# Shaping a nanobody against a Pseudomonas VapC toxin

The surface this nanobody covers is built largely from loops, where the target's N-terminus lies beside a stretch near its C-terminus. It mixes hydrophobic side chains, charged groups and exposed backbone. The target is a VapC family toxin from a type II toxin-antitoxin system of an unclassified Pseudomonas.

Target sequence: MVRSLFDTNILIDHLSGRPLAEQVIHAAHRPMISLITYMEVLVGAGDAKEADTLRHWMGQQFEVVPVSLDIAHEAVLLRQQRRIKLPDAIIWASARLAGAVLVTRNTKDFPETELGVRVQYHL

Starting nanobody: EVQLVESGGGLVQPGRSLTLSCAASGFISGLNVAGWYRQAPGKQRELVAAIQDDEPNYADSVKGRFTISRDNAKNSIYLQMNSLRPEDTALYYCAALDLDRRGKLYWGQGTQVTVSS

Predicted starting complex, target first:
């Protein structure tokens, strides 16, 4: 079973009540998120109570992948080769080094033509 | 050490079929994320088909004509190419992503497919 690492937009879709996002998260084998995604979701919290709820949910639902030096080095290469923004490069590098497929709906920054990128729905 | 070795290329007439094979030696995690790319003269390398945890994905230009499959017992992937067209002429590469925490991408040396009358 290949593990999935979800980009931030998939979590935002789920939190917005979109059924397709909920389906893909629940179907995933031992799902993961990058520390960048963890941070981006928490930035959106309106108060400390909501932040606590989001931290608990993410901690229960996902394995959070920290940014190691190996991930940082890979992210630099991805940024240089693909000309994507550094946060996206870190998310992608996290998937690669954690042994997961990156699940996204952002095909502009994460092309389906790359091995290890998977699009499971569109909006 | 991991090596990917393609075979099955050749010269064929339009409308005919070929099957490409890619065997991995020295192992990569069961070829769970692997695929076929091609490069025609003067063009960039493009994805043809990928298989990721048994889910195939195809380039629009080959959808319906090409089929990717995986045989874990033989540590191999295949590309069945039907209804070949002159524009399918290219050097075809097998590629695999090692999911074992390093994310290393391996490439074969390529097998030539030429579709010509």
């Amino acid at each position: 079973m290949v593990r999935s690492l979800f980009d931030t937009n998939i979590l935002i879709d789920h939190l917005s009540g979109r059924p397709l996002a909920e389906q893909v998260i629940h179907a995933a084998h031992r799902p993961m998120i990058s520390l960048i995604t963890y941070m981006e979701v928490l930035v959106g919290a309106g108060d400390a109570k909501e932040a606590d709820t989001l931290r608990h949910w993410m901690g229960q639902q996902f394995e959070v992948v920290p940014v190691s030096l190996d991930i940082a080095h890979e992210a630099v290469l991805l940024r240089q080769q693909r000309r994507i923004k550094l946060p996206d490069a870190i998310i992608w590098a996290s998937a690669r080094l954690a042994g997961a497929v990156l699940v996204t709906r952002n095909t502009k920054d994460f092309p389906e033509t790359e091995l290890g990128v998977r699009v499971q729905y569109h909006l | 050490e991991v090596q990917l070795v393609e075979s099955g290329g050749g010269l064929v007439q339009p409308g005919r079929s070929l099957t490409l094979s890619c065997a991995a030696s020295g192992f990569i995690s069961g070829l769970n994320v692997a695929g076929w790319y091609r490069q025609a003269p003067g063009k960039q390398r493009e994805l043809v088909a990928a298989i990721q945890d048994d889910e195939p994905n195809y380039a629009d230009s080959v959808k319906g004509r090409f089929t990717i499959s995986r045989d874990n017992a033989k540590n191999s992937i295949y590309l069945q190419m039907n209804s070949l067209r002159p524009e399918d002429t290219a050097l075809y590469y097998c590629a695999a992503l090692d999911l074992d925490r390093r994310g290393k991408l391996y490439w074969g040396q390529g097998t030539q497919v030429t579709v010509s009358s």

Every structure and outcome here is computed, and none is measured. Residues are numbered sequentially along each chain, without an antibody numbering scheme. Each trial edits the parent sequence, meaning the best nanobody so far, and is compared with it.

## 1. Q52D

In the binder's CDR2, Gln52 hydrogen-bonds to the backbone of target Gly116 and Val117. What happens when Q52D puts a shorter, acidic residue there?

The variant is predicted to bind more weakly and is set aside. No reliable pose emerges, but aspartate lacks glutamine's ability to donate hydrogen bonds, which may explain the loss.

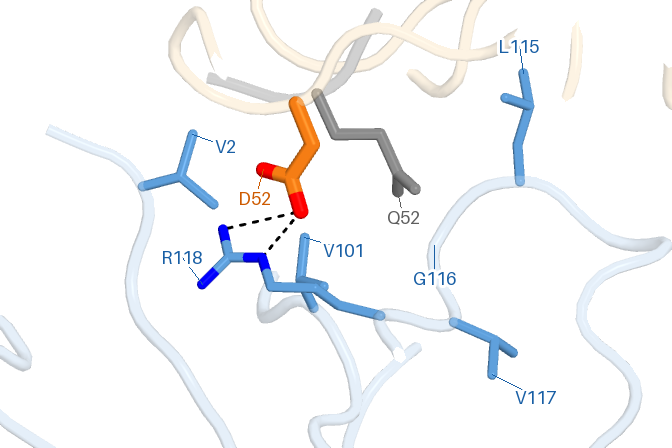
Q52D, with the old side chain in gray, the new one in orange, and target residues including Gly116, Val117 and Arg118 in blue. The close-ups each come from a single predicted structure, whose polar contacts are dashed; the text goes by what most predictions agree on, which may be fewer bonds.

## 2. A96W+L99D

In CDR3, binder Ala96 grazes target Leu115, while binder Leu99 rests against target Val2 and Gly99. How does this patch respond to added bulk and charge?

The predicted loss is large, and the binder cannot be placed with confidence. Crowding by tryptophan or a charge against hydrophobic surface could be responsible. Neither edit is kept.

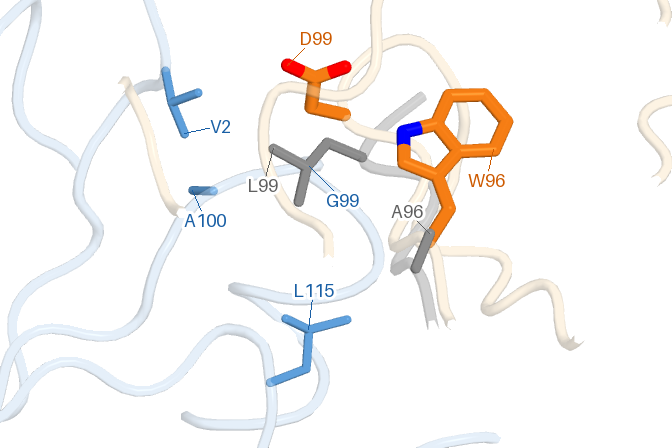
A96W+L99D beside target Val2, Gly99, Ala100 and Leu115.

## 3. L97M

Binder Leu97, also in CDR3, only brushes target Leu115 and Gly116. What does an unbranched methionine do in its place?

It is predicted to strengthen binding, and L97M enters the parent sequence. Met97 settles against both target residues, probably helped by its longer, flexible chain. Binder Arg102 also gains contact with target Asp70, and binder Leu105 with target Leu115.

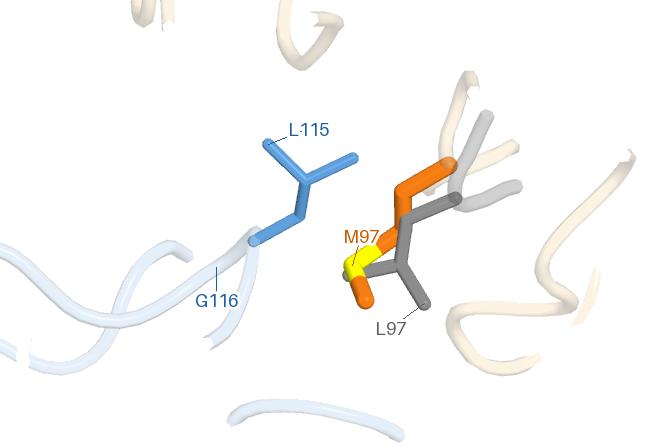
L97M beside target Leu115 and Gly116.

## 4. Q52D+R102G

Binder Gln52 bonds to the target backbone at Gly116 and Val117. In CDR3, binder Arg102 lies against target Leu97 and forms a salt bridge with target Asp70. What follows from shortening both?

The pair underperforms badly in silico and is dropped. Asp52 meets target Val101 and forms a salt bridge with target Arg118, while Gly102 hardly reaches target Arg96 and Leu97. Binder Asp53 gains a hydrogen bond to the backbone of target Val2, and binder Tyr37 loses its bond to target Thr113. The new contacts apparently cannot replace the old.

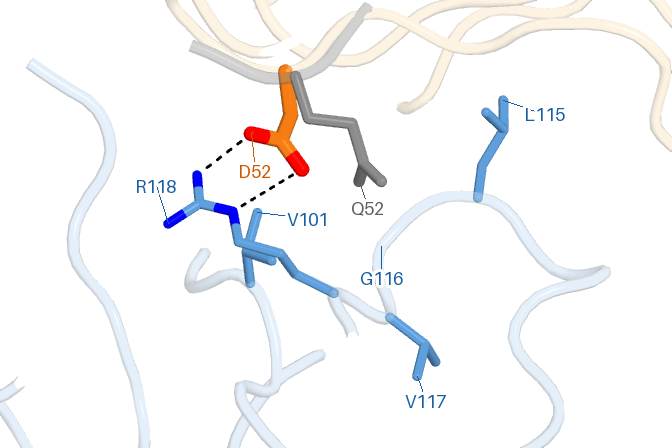
Q52D among target Val101, Gly116, Val117 and Arg118.

## 5. L99N

Binder Leu99 sits against target Val2 and Gly99. How does asparagine, similar in size but polar, compare?

It is predicted to bind far more weakly, with no dependable pose, so leucine stays. This lone edit suggests that the spot favors a hydrophobic side chain.

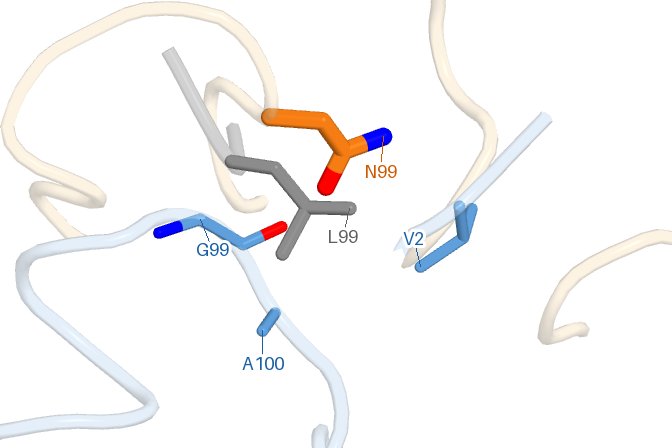
L99N near target Val2, Gly99 and Ala100.

## 6. A34S+G35Q

Ala34 and Gly35, in the binder's CDR1, make only glancing contact with target Leu115. What if both become larger and polar?

A large predicted loss follows, and the parent sequence stands. The pose is uncertain, though these small residues may leave room that the interface or the nanobody's own fold needs.

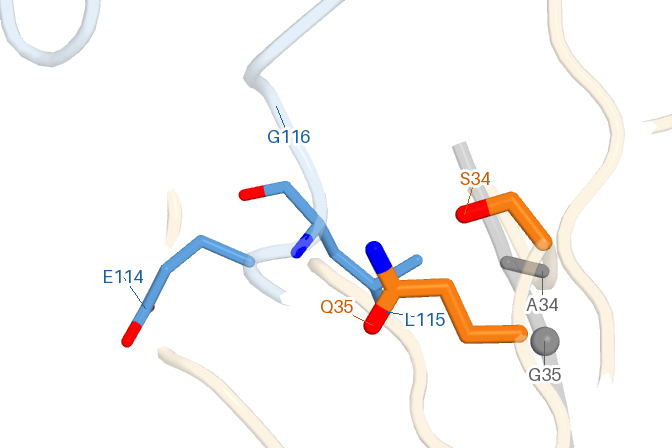
A34S+G35Q overlaid on the parent's pose, with target Glu114, Leu115 and Gly116.

## 7. R102W

Binder Arg102 touches target Leu97 and pairs its charge with target Asp70. How does a broad aromatic ring fare there?

Tryptophan is predicted to weaken binding sharply and is not retained. With no trustworthy pose, the missing salt bridge and the ring's rigid bulk are only candidate explanations.

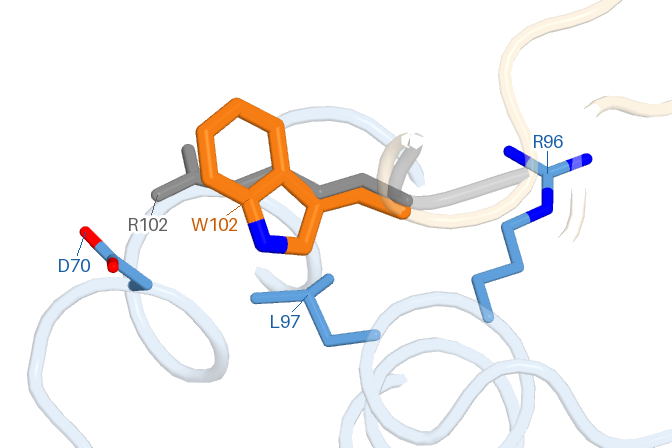
R102W beside target Asp70, Arg96 and Leu97.

## 8. A34G+M97Y

Binder Ala34 skims target Leu115, and binder Met97 presses on target Leu115 and Gly116. What comes of shrinking the first and enlarging the second?

The variant heavily underperforms in silico, finds no convincing placement and is discarded. Tyrosine may fit poorly where methionine can bend, or glycine may loosen CDR1.

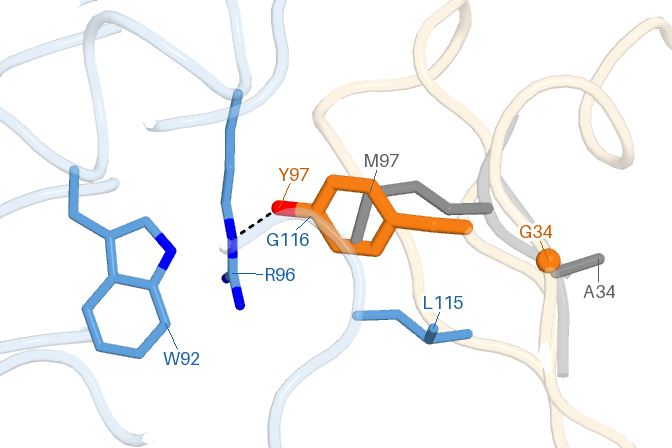
A34G+M97Y with target Trp92, Arg96, Leu115 and Gly116.

## 9. Q52E+M97A

Binder Gln52 bonds to the backbone of target Gly116 and Val117, while binder Met97 covers target Leu115 and Gly116. Suppose the amide becomes an acid and methionine becomes alanine: which way does the prediction move?

It moves to much weaker predicted binding, with the pose unresolved, and both edits are left behind. A hydrogen-bond donor and hydrophobic surface disappear together, so either could matter.

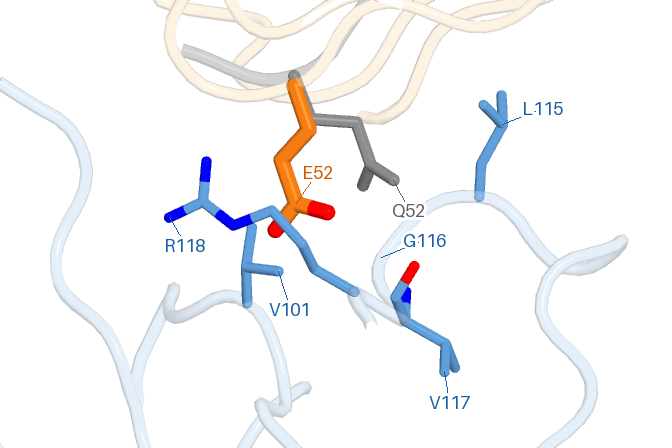
Q52E overlaid on the parent's pose, near target Gly116, Val117 and Arg118.

## 10. R102G

Binder Arg102 reaches target Asp70 and Leu97. What does removing its side chain do when nothing else is edited?

The result is a predicted loss, so the parent sequence is unchanged. Gly102 only skirts target Arg96 and Leu97, the salt bridge is gone, and binder Tyr37 loses its bond to the backbone of target Thr113. These changes probably account for the drop. The steeper fall in trial 4 points to an added cost from Q52D.

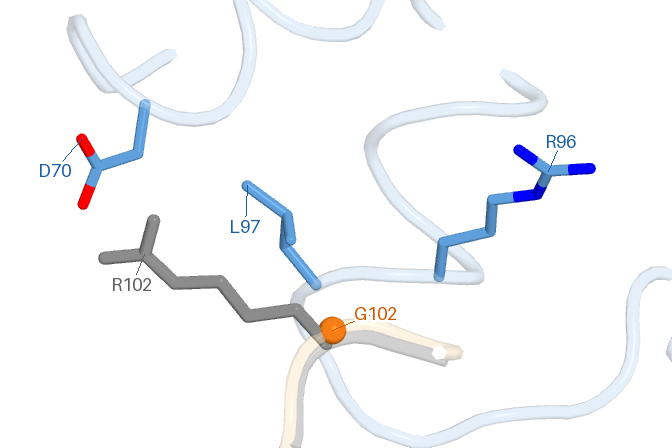
R102G near target Asp70, Arg96 and Leu97.

## 11. Q52E+R102G

Binder Gln52 holds the target backbone at Gly116 and Val117, and binder Arg102 meets target Asp70 and Leu97. How does glutamate, which preserves glutamine's length, combine with the glycine?

This pair is predicted to bind far more weakly, lacks a credible pose and is rejected. R102G alone costs less, which suggests that length is insufficient at position 52 and that the neutral amide matters.

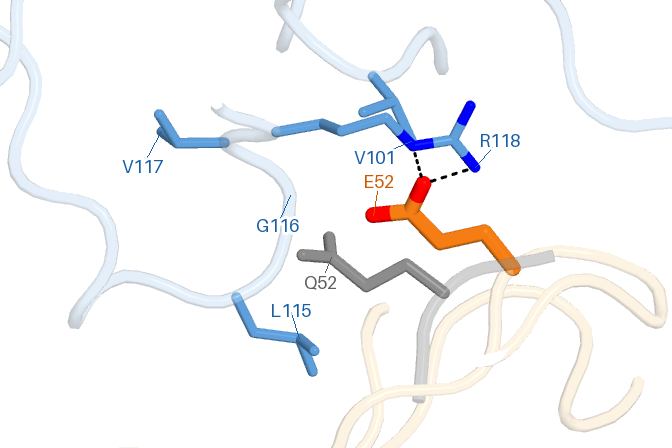
Q52E beside target Val101, Gly116, Val117 and Arg118.

## 12. G35V+M97N

Binder Gly35 is just within reach of target Leu115, and binder Met97 leans on target Leu115 and Gly116. What do a branched valine and a polar asparagine bring?

They bring a large predicted loss and are not carried forward. No clear pose shows why, but valine may crowd its neighbors, and asparagine may be a poor partner for the target's leucine.

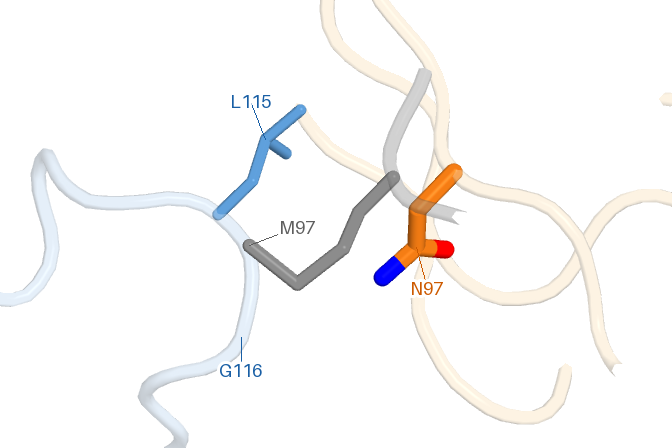
M97N overlaid on the parent's pose, beside target Leu115 and Gly116.

## 13. D53F+R102N

Binder Asp53, in CDR2, contacts target Val2, while binder Arg102 engages target Asp70 and Leu97. What happens when both charged residues become neutral?

The edits are predicted to weaken binding greatly, and neither is adopted. The binder's placement is uncertain, leaving phenylalanine's bulk and the lost salt bridge as possible causes.

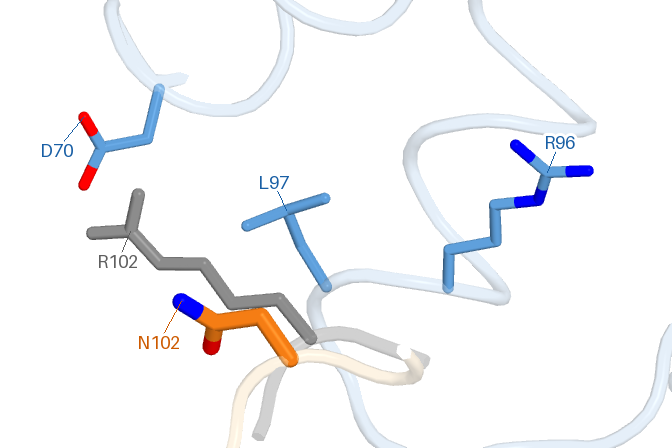
R102N overlaid on the parent's pose, with target Asp70, Arg96 and Leu97.

## 14. N32Q+N57K

Binder Asn32 in CDR1 lies against target Val2, and binder Asn57 in CDR2 scarcely meets target Glu112. What changes with longer side chains?

The variant is predicted to bind more tightly and becomes the parent sequence. Gln32 stays on Val2, while Lys57 hydrogen-bonds to the backbone of target Glu112, Glu114 and Val117. Binder Val33 now touches target Val2, binder Asp53 bonds to that residue's backbone, and binder Gly103 bonds backbone to backbone with target Arg96. Binder Met97 leaves target Gly116.

Lysine's long reach and amino group suit exposed carbonyls, a plausible source of the gain, although Gln32 may contribute too.

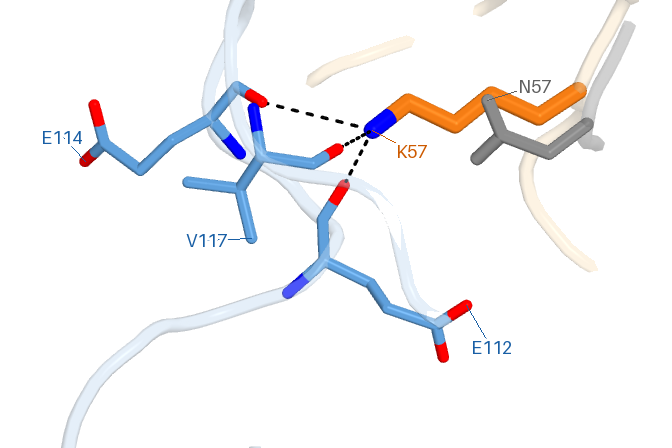
N57K with target Glu112, Glu114 and Val117.

## 15. K57N+M97L

Binder Lys57 bonds to the target backbone at Glu112, Glu114 and Val117, and binder Met97 contacts target Leu115. What if both revert while Gln32 remains?

The reversion underperforms in silico, so lysine and methionine stay. Asn57 merely grazes Glu112, although binder Leu97 still meets Leu115. Binder Val33 loses target Val2, and binder Leu105 loses target Leu115. The missing backbone bonds are a likely cause, but the edits are not separated.

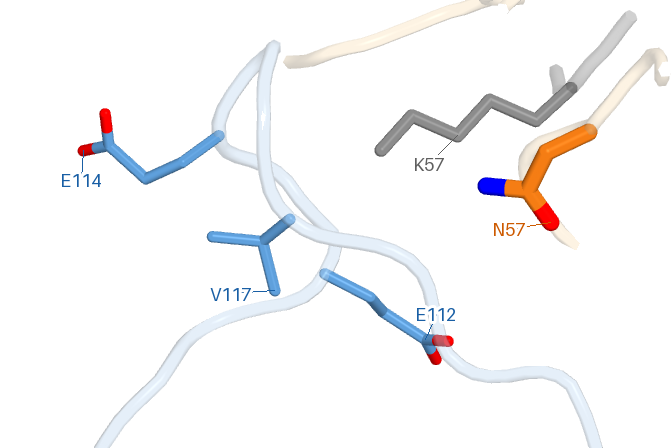
K57N with target Glu112, Glu114 and Val117.

## 16. A34V+L99R

Binder Ala34 lightly touches target Leu115, and binder Leu99 nestles against target Val2 and Gly99. How do valine and a long, positive arginine compare?

Predicted binding is much weaker, no pose is reliable, and the parent sequence holds. The result fits the earlier hints that position 34 has little room and position 99 prefers a nonpolar residue.

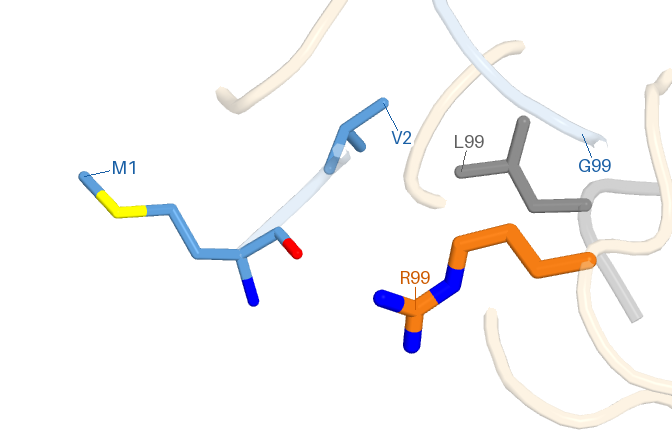
L99R near target Met1, Val2 and Gly99.

## 17. R102G+L105D

Binder Arg102 has its salt bridge to target Asp70 and its contact with target Leu97, while binder Leu105 in CDR3 rests on target Leu115. What do glycine and aspartate do together?

They outperform the parent sequence in silico, and both are kept. Gly102 only brushes target Arg96 and Leu97, and Asp105 sits near the like charge of target Glu114. Binder Gln52 shifts a backbone bond from target Gly116 to Leu115 and leans on target Arg118, which loses its salt bridge to binder Glu55. Binder Met97 moves from target Leu115 to target Gly99.

These contacts do not readily explain the gain. R102G alone is a predicted loss in trial 10, so the difference may lie in L105D, the intervening N32Q+N57K, or both.

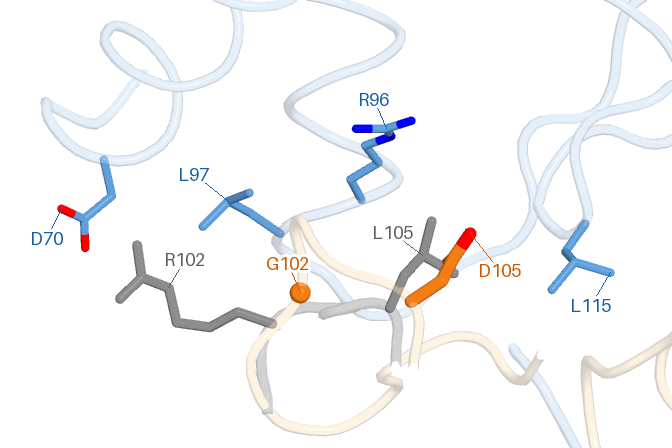
R102G+L105D with target Asp70, Arg96, Leu97 and Leu115.

## 18. D53F

Binder Asp53 now lies against target Met1 and Val2 and hydrogen-bonds to the backbone of Val2. How does phenylalanine fare among these neighbors?

It produces a large predicted loss, and aspartate stays. Phe53 contacts target Val2 and Val101, but the hydrogen bond is gone. Binder Val33 loses target Val2, binder Tyr37 loses target Leu115, and binder Gln52 switches its bond from Leu115 back to target Gly116. Salt bridges form from binder Glu55 to target Arg118 and from binder Asp105 to target Arg96, yet apparently cannot offset the lost bond and packing.

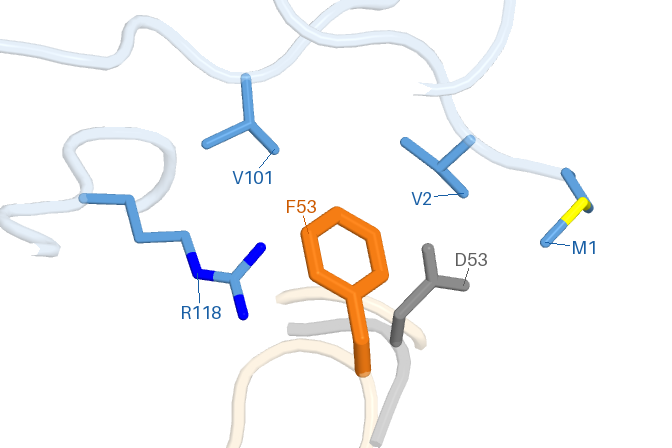
D53F among target Met1, Val2, Val101 and Arg118.

## What this target wants from a binder

The best design overall comes from trial 17. It carries N32Q+N57K+L97M+R102G+L105D and is predicted to bind far more tightly than the starting nanobody, with a confidently modelled interface.

Final nanobody: EVQLVESGGGLVQPGRSLTLSCAASGFISGLQVAGWYRQAPGKQRELVAAIQDDEPKYADSVKGRFTISRDNAKNSIYLQMNSLRPEDTALYYCAAMDLDRGGKDYWGQGTQVTVSS

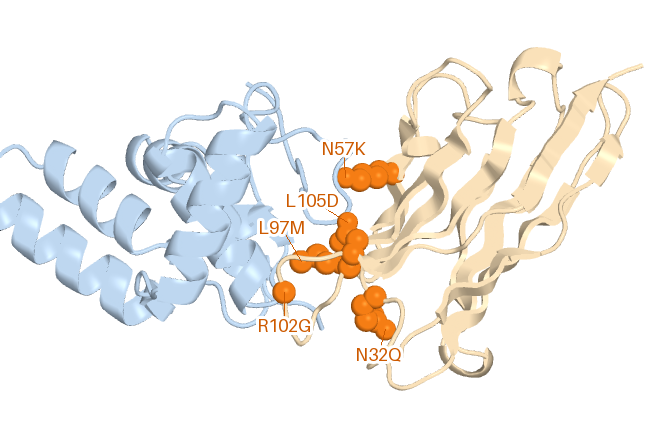
The whole final complex, with the target in pale blue, the binder in pale orange and the side chains that differ from the start as orange spheres.

The predictions favor side chains that hydrogen-bond to exposed target backbone. Along the target loop from Glu112 to Arg118, the binder supplies a hydroxyl from Tyr37, a neutral amide from Gln52 and a long, positive donor from Lys57. Near the target's N-terminus, its small, polar Asp53 bonds to Val2.

They also favor moderate, mostly nonpolar packing around those bonds. Binder Gln32 and Val33 cover target Val2, binder Val33 and Tyr37 cover target Leu115, and binder Leu47 meets target Thr113. The binder's flexible Met97 and hydrophobic Leu99 lie over target Gly99. Binder Gly102 and Asp105 are supported only as a pair in this background.

In the binder, the predictions argue against acids at 52, phenylalanine at 53, polar or charged residues at 99 and tryptophan at 102. Changes at 34, 35 and 96, and tyrosine, alanine or asparagine at 97, also fare poorly, though only tested alongside other edits. On this surface, the predictions do not favor a new salt bridge that comes at the cost of backbone hydrogen bonds and close packing.